Researcher: The target is a bacterial four-helix bundle protein, possibly one domain of it, and the site spans helices and adjoining loops.

The target sequence: MPRLLSKTDLEERTKLFAIALIKFISTLPRSNINDVILYQLLKAGTSIGANYREANRAESKNDFKHKIGIVQKEASETQCWLELMNETDLFDKSKVLPLLNESSELLAIFTSIGKKLKGI

The starting minibinder, 74 residues long: VDRRKLTDEELDELSEDDARLVKKMQFYYAPYELLKDALEREGGRATPDDVRKVRIIRDAARELGRRVERRLGQ

How do they meet?

Modeller: Every structure and outcome here is a computed prediction, plausible but untested by experiment. The binder's helices 2 and 3 cover a hydrophobic patch formed by target Ile33, Val36, Ile37, Cys80, Trp81, Leu84 and Leu90. Target Ser31 and Asn32 make a polar edge, and Glu83 and Glu87 an acidic one. Each variant is built on and compared with the working design, the best so far.

Researcher: What does K24A/Y28Q/E42D do on helix 2?

Modeller: It is expected to hurt badly. Alanine cannot keep binder Lys24's salt bridges to target Glu83 and Glu87, glutamine replaces a ring lying on target Leu84, and aspartate shortens the reach toward target Asn32. No reliable bound arrangement emerges, so the new contacts are unknown.

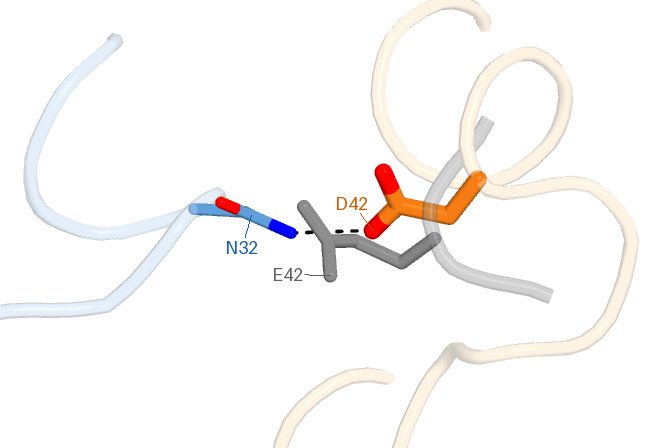
E42D beside target Asn32, with the old side chain gray, the new one orange and target residues blue. Each close-up shows one of several predicted models, with close polar atoms joined by dashes; the text goes by what most predictions agree on, which may be fewer bonds.

Researcher: And E42A/D49S/K53E?

Modeller: This is predicted to be deleterious. Binder Ala42 still touches target Asn32 but loses the hydrogen bond. On helix 3, binder Glu53 keeps lysine's contact with target Leu90 and adds Ile33, while position 49 stays off the interface. Binder Leu39 leaves target Ile33, which may contribute.

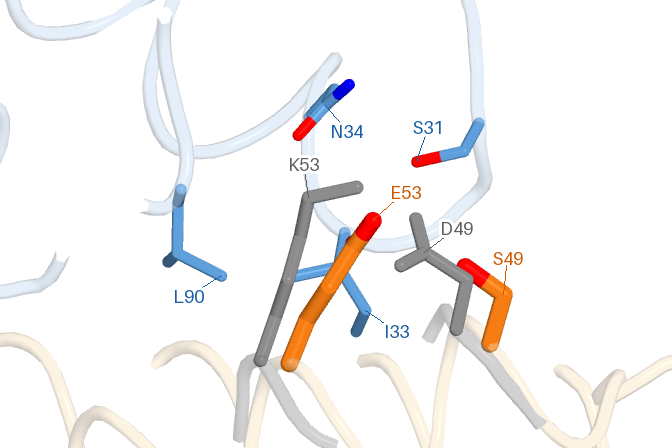
K53E and D49S with target Ser31, Ile33, Asn34 and Leu90.

Researcher: How does L39Y/V54F/I57M fare?

Modeller: It is expected to hurt. Binder Leu39 and Val54 both rest against target Ile33, whereas tyrosine only grazes it and phenylalanine finds no lasting contact. Binder Met57 still meets target Leu84 and Leu90, so the rings may be the poorer fit.

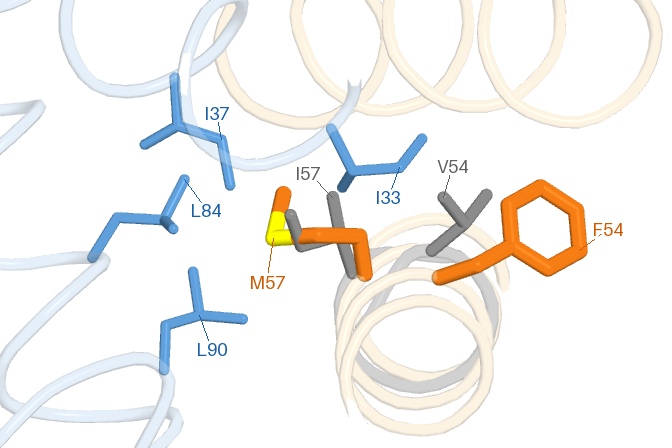
I57M and V54F with target Ile33, Ile37, Leu84 and Leu90.

Researcher: What about D50P alone?

Modeller: The edit is predicted to be strongly deleterious, and the binder's placement becomes uncertain. Binder Asp50 hydrogen-bonds to target Ser31 and lies against Ile33. Proline cannot make that side-chain bond and may also disturb helix 3.

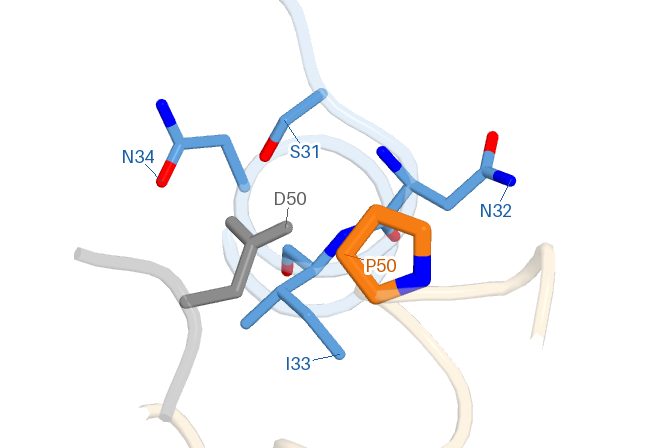
D50P in an overlay with target Ser31, Asn32, Ile33 and Asn34.

Researcher: And L39P/D50F/A60D?

Modeller: Together they are expected to hurt greatly, leaving no dependable complex. Proline replaces a helix 2 leucine that touches target Ile33, phenylalanine removes the group bonding to target Ser31, and aspartate puts charge near target Thr88. Any of these could be responsible.

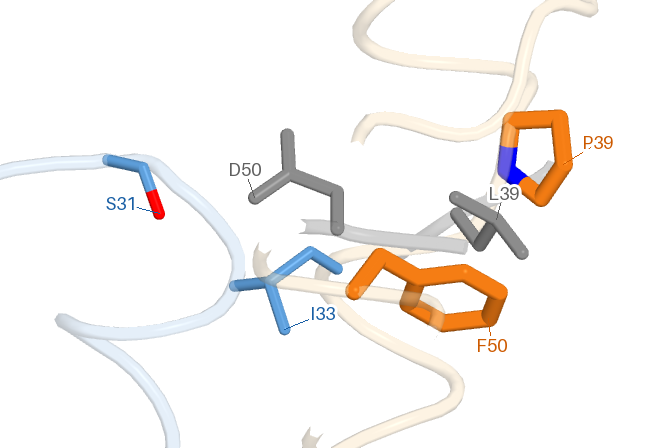
D50F and L39P in an overlay with target Ser31 and Ile33.

Researcher: What happens with K24H/F27V?

Modeller: That pair is predicted to be deleterious. Binder His24 loses lysine's salt bridges. Binder Phe27 covers target Cys80 and Trp81, but valine only brushes Cys80, probably because it is too short to span that surface.

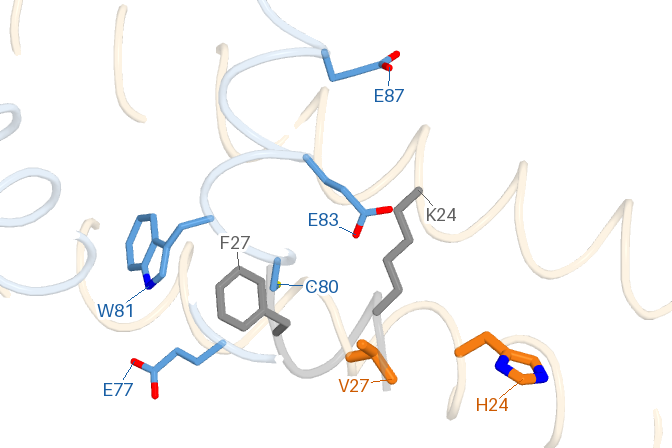
F27V and K24H with target Glu77, Cys80, Trp81, Glu83 and Glu87.

Researcher: How about A38Y/I56S?

Modeller: The net effect is predicted to be neutral. Where alanine hardly reaches the target, binder Tyr38 lies against target Asn32 and Ile33 and hydrogen-bonds to Asn32, which binder Glu42 releases. Binder Ser56 trades packing on target Thr88 and Leu90 for a hydrogen bond to the Asp89 backbone. Gains and losses may cancel.

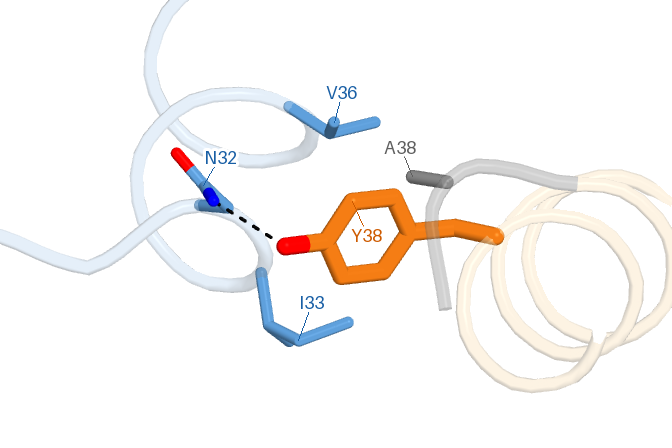
A38Y with target Asn32, Ile33 and Val36.

Researcher: And F27R?

Modeller: It is expected to make little difference, so the starting design stays. Binder Arg27 keeps the contact with target Cys80, loses Trp81, and takes over the salt bridge to target Glu83 from binder Lys24. Its long carbon chain may partly substitute for the ring.

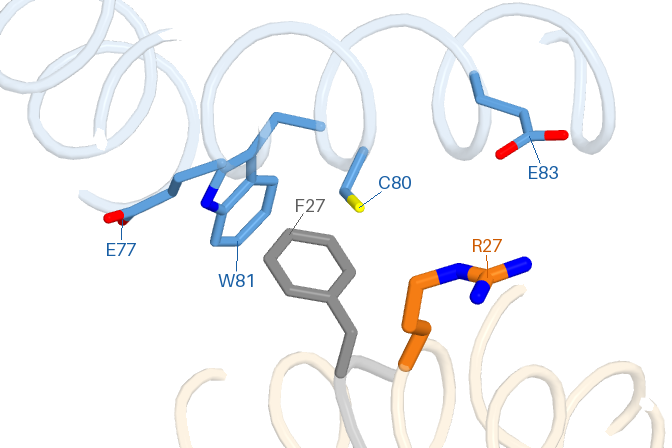
F27R with target Glu77, Cys80, Trp81 and Glu83.

Researcher: What does L34A/I56Y do?

Modeller: It is predicted to be highly deleterious, with no trustworthy placement. Binder Leu34 only skims target Val36, while binder Ile56 sits against target Thr88 and Leu90. Tyrosine might crowd that loop, though the two edits cannot be separated.

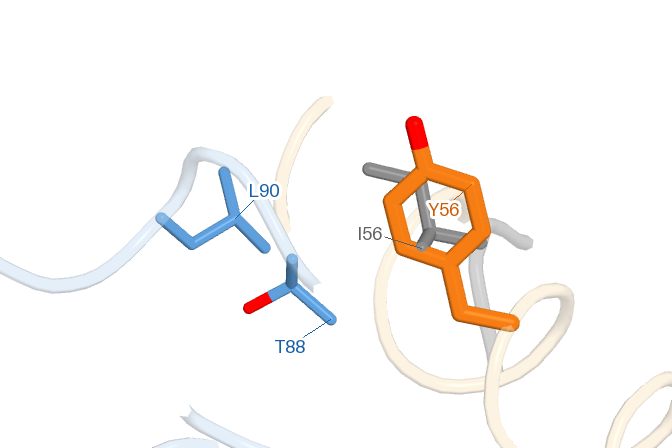
I56Y with target Thr88 and Leu90.

Researcher: And K24R/L35Y/L39I?

Modeller: This variant is expected to hurt severely, and its contacts cannot be assigned. Arginine retains the positive charge, but tyrosine may be too large where binder Leu35 fits against target Val36 and Ile37. Isoleucine also changes the shape facing target Ile33.

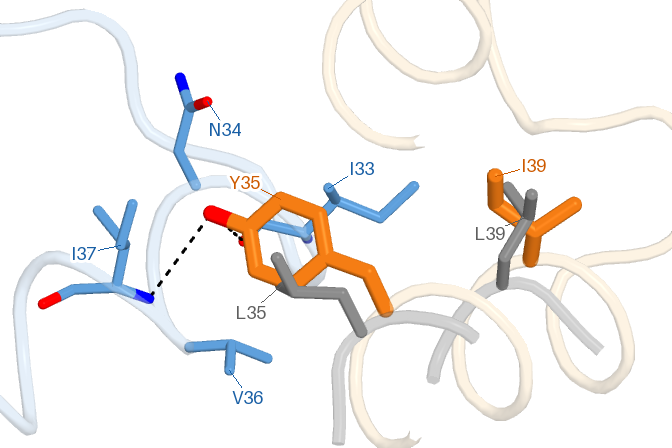
L35Y and L39I with target Ile33, Asn34, Val36 and Ile37.

Researcher: What about E42N/D50E/R67E?

Modeller: The combination is predicted to be deleterious. Binder Asn42 keeps a hydrogen bond to target Asn32 but loses the packing. The longer binder Glu50 bonds to the target's Asn32 backbone instead of Ser31, and binder position 67 has no stable contact either way. Side-chain length may matter along this polar edge.

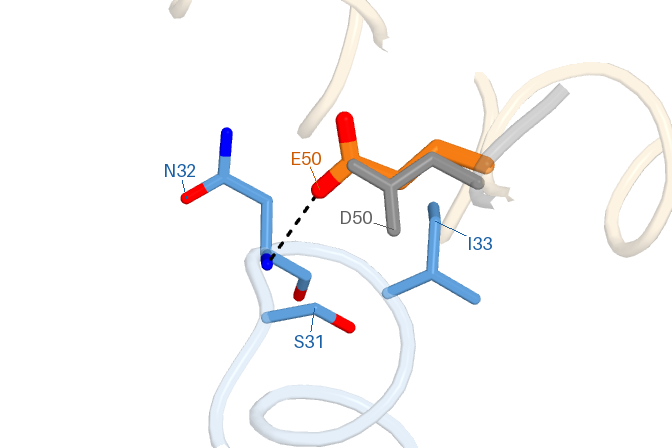
D50E with target Ser31, Asn32 and Ile33.

Researcher: How does K24E fare?

Modeller: It is expected to help, and it enters the working design. Binder Glu24 gives up the salt bridges to target Glu83 and Glu87 and holds no lasting contact, which does not explain the gain. Elsewhere, binder Phe27 reaches target Glu77, binder Leu35 reaches target Ile33, and binder Arg52 bonds to the target's Asp89 backbone. A shift in seating may outweigh the lost bridges.

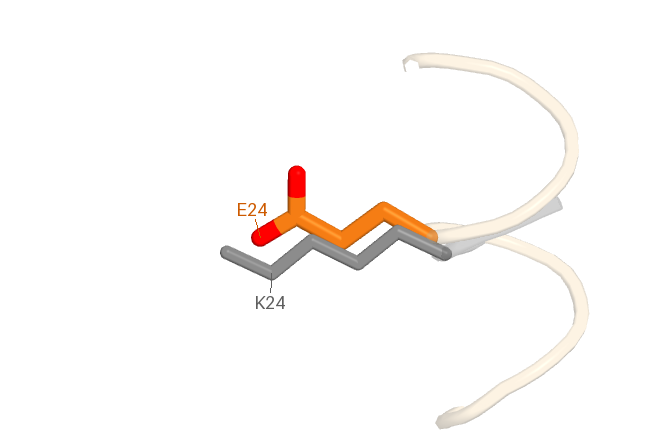
K24E with the two designs overlaid and no target residue near enough to draw.

Researcher: From there, what does I56M/I57L/Q74R do?

Modeller: It is predicted to be strongly deleterious, and no convincing complex forms. In the working design, binder Ile56 meets target Thr88 and Leu90, and binder Ile57 now meets target Trp81. Their replacements remain hydrophobic, so shape may be the issue. Binder Gln74 lies in a loop with no regular target contact.

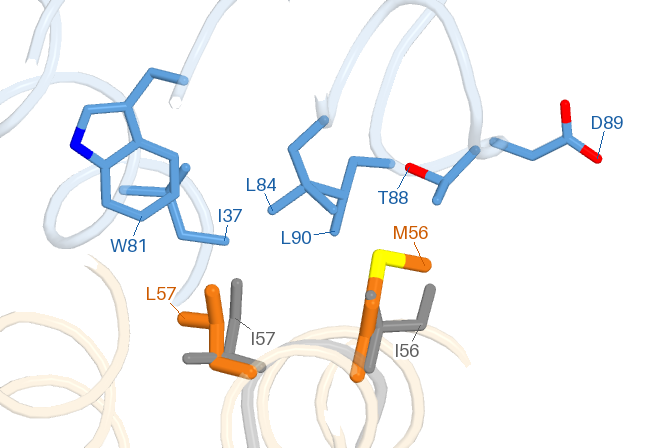
I56M and I57L in an overlay with target Trp81, Leu84, Thr88 and Leu90.

Researcher: And E24K/Y28V?

Modeller: This is expected to help greatly, and both edits are carried forward. Restored binder Lys24 touches target Cys80 and bridges to Glu83. Binder Val28 gives up tyrosine's packing on target Leu84 and just grazes Cys80. Binder Phe27 leaves target Trp81 and gains Lys73 and Ser76, while binder Pro31 gains target Gln40.

The result differs from the start only by Y28V, so that edit accounts for the gain over the start. A smaller side chain may let helix 2 settle more favorably.

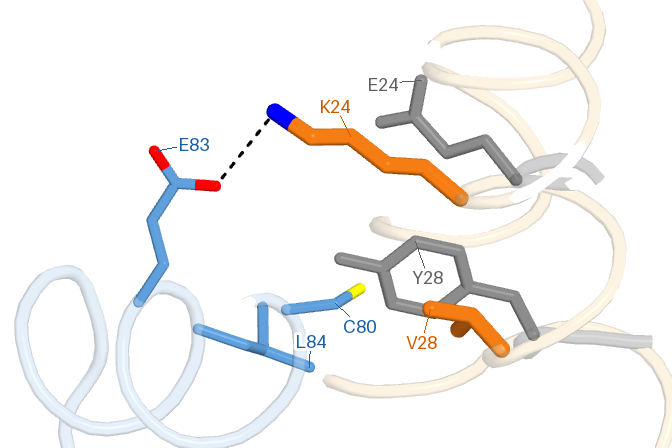
E24K and Y28V with target Cys80, Glu83 and Leu84.

Researcher: What does E42A do by itself?

Modeller: Here it is predicted to be severely deleterious. Binder Ala42 loses both glutamate's hydrogen bond and its packing with target Asn32. Binder Phe27 and Pro31 also lose their newly gained contacts, suggesting that Glu42 helps hold this particular arrangement.

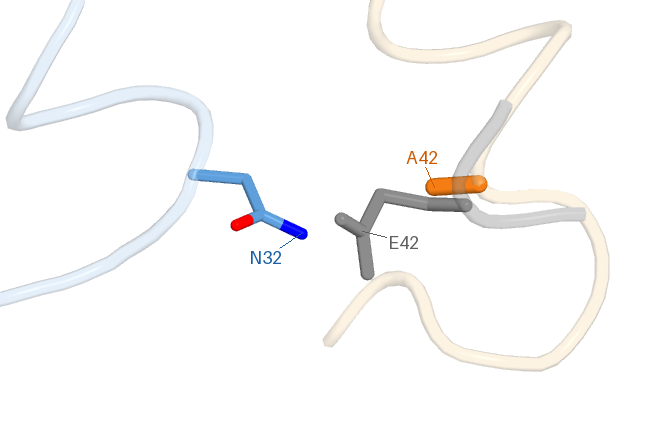
E42A with target Asn32.

Researcher: And P31A/E42A/I57V?

Modeller: The set is predicted to be beneficial, and all three edits join the working design. Binder Ala31 keeps proline's contact with target Trp81 but not Gln40, binder Val57 keeps target Leu90 but not Trp81, and binder Ala42 touches target Asn32 without a hydrogen bond. Binder Phe27 returns to target Trp81, binder Val28 meets target Leu84, and binder Lys24 regains target Glu87.

Since E42A alone is expected to hurt, P31A, I57V or both must more than compensate. Removing proline may regularize helix 2, and valine may leave more room around target Trp81.

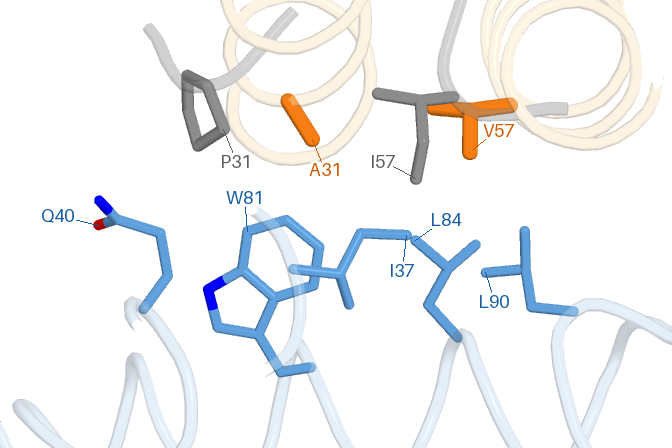
I57V and P31A with target Ile37, Gln40, Trp81, Leu84 and Leu90.

Researcher: What about V57E?

Modeller: That edit is expected to hurt badly. Binder Glu57 keeps valine's contact with target Leu90, adds Leu84 and hydrogen-bonds to Thr88, but burying a charge among leucines probably costs more than those contacts return. Binder Asp50 and Arg52 also lose their bonds to the target backbone.

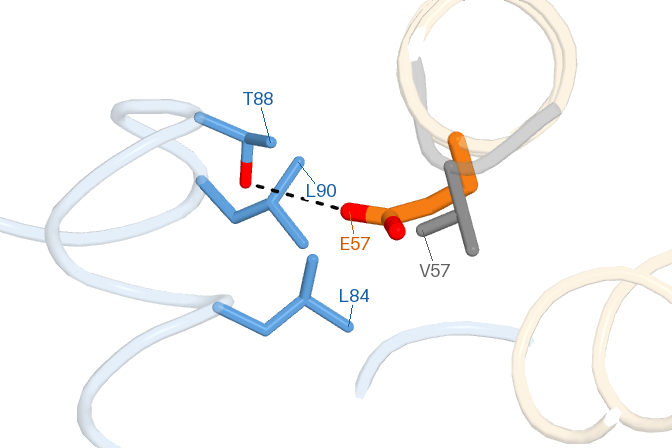
V57E with target Leu84, Thr88 and Leu90.

Researcher: And D50Y/V54Y?

Modeller: The pair is predicted to be highly deleterious. Binder Tyr50 lies against target Asn32 and Ile33 but lacks aspartate's hydrogen bonds to Ser31 and the Ile33 backbone. Binder Tyr54 loses valine's contact with target Ile33, and binder Leu39 pulls away too. The rings may be too bulky for this corner.

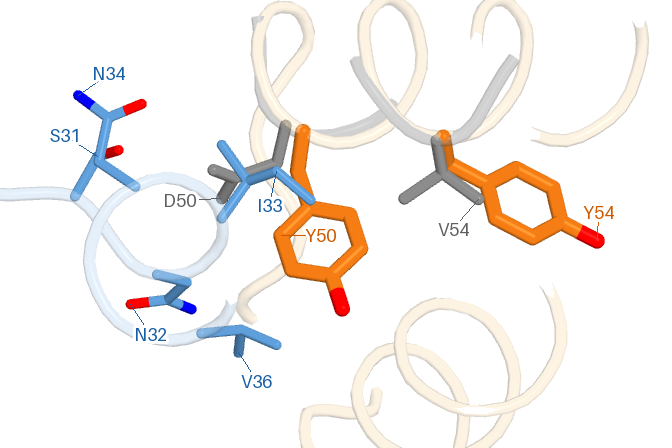
D50Y and V54Y with target Ser31, Asn32, Ile33, Asn34 and Val36.

Researcher: Which design is best overall?

Modeller: The one carrying Y28V/P31A/E42A/I57V relative to the start. It is predicted to be far better than the starting design, and its interface is modelled with confidence.

Its sequence: VDRRKLTDEELDELSEDDARLVKKMQFVYAAYELLKDALERAGGRATPDDVRKVRIVRDAARELGRRVERRLGQ

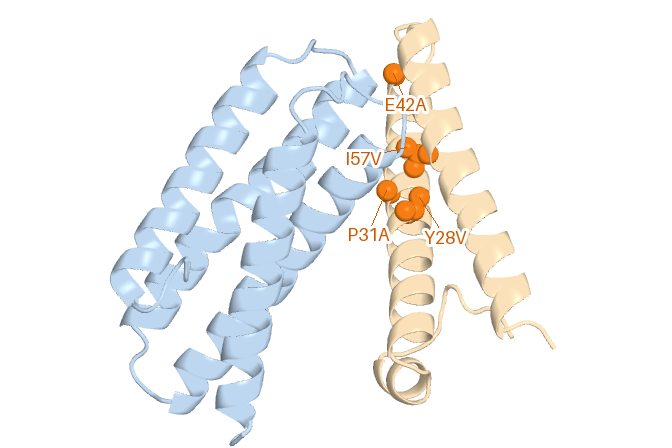
The whole final complex, with the target pale blue, the binder pale orange and side chains that differ from the start as orange spheres.

Researcher: So what does this target want from a binder?

Modeller: The predictions favor mostly compact hydrophobic side chains, bordered by polar contacts. On helix 2, binder Phe27, Val28 and Ala31 cover target Cys80, Trp81 and Leu84, with arginine tolerated at 27 in the starting design. Binder Leu35, Leu39 and Val54 gather around target Ile33, while binder Lys53, Ile56 and Val57 hold target Leu90.

At the edges, they favor binder Asp50 for hydrogen bonds to target Ser31 and the Ile33 backbone. Binder Lys24 pairs with target Glu83 and Glu87, though those bridges appear dispensable in the starting design. Binder position 42 depends on context: glutamate is preferred until alanine arrives with P31A/I57V.

They disfavor a negative charge at binder position 57 and proline at 50. Aromatic rings at 35, 39, 50, 54 and 56 also look best avoided, although that evidence comes only from combined edits.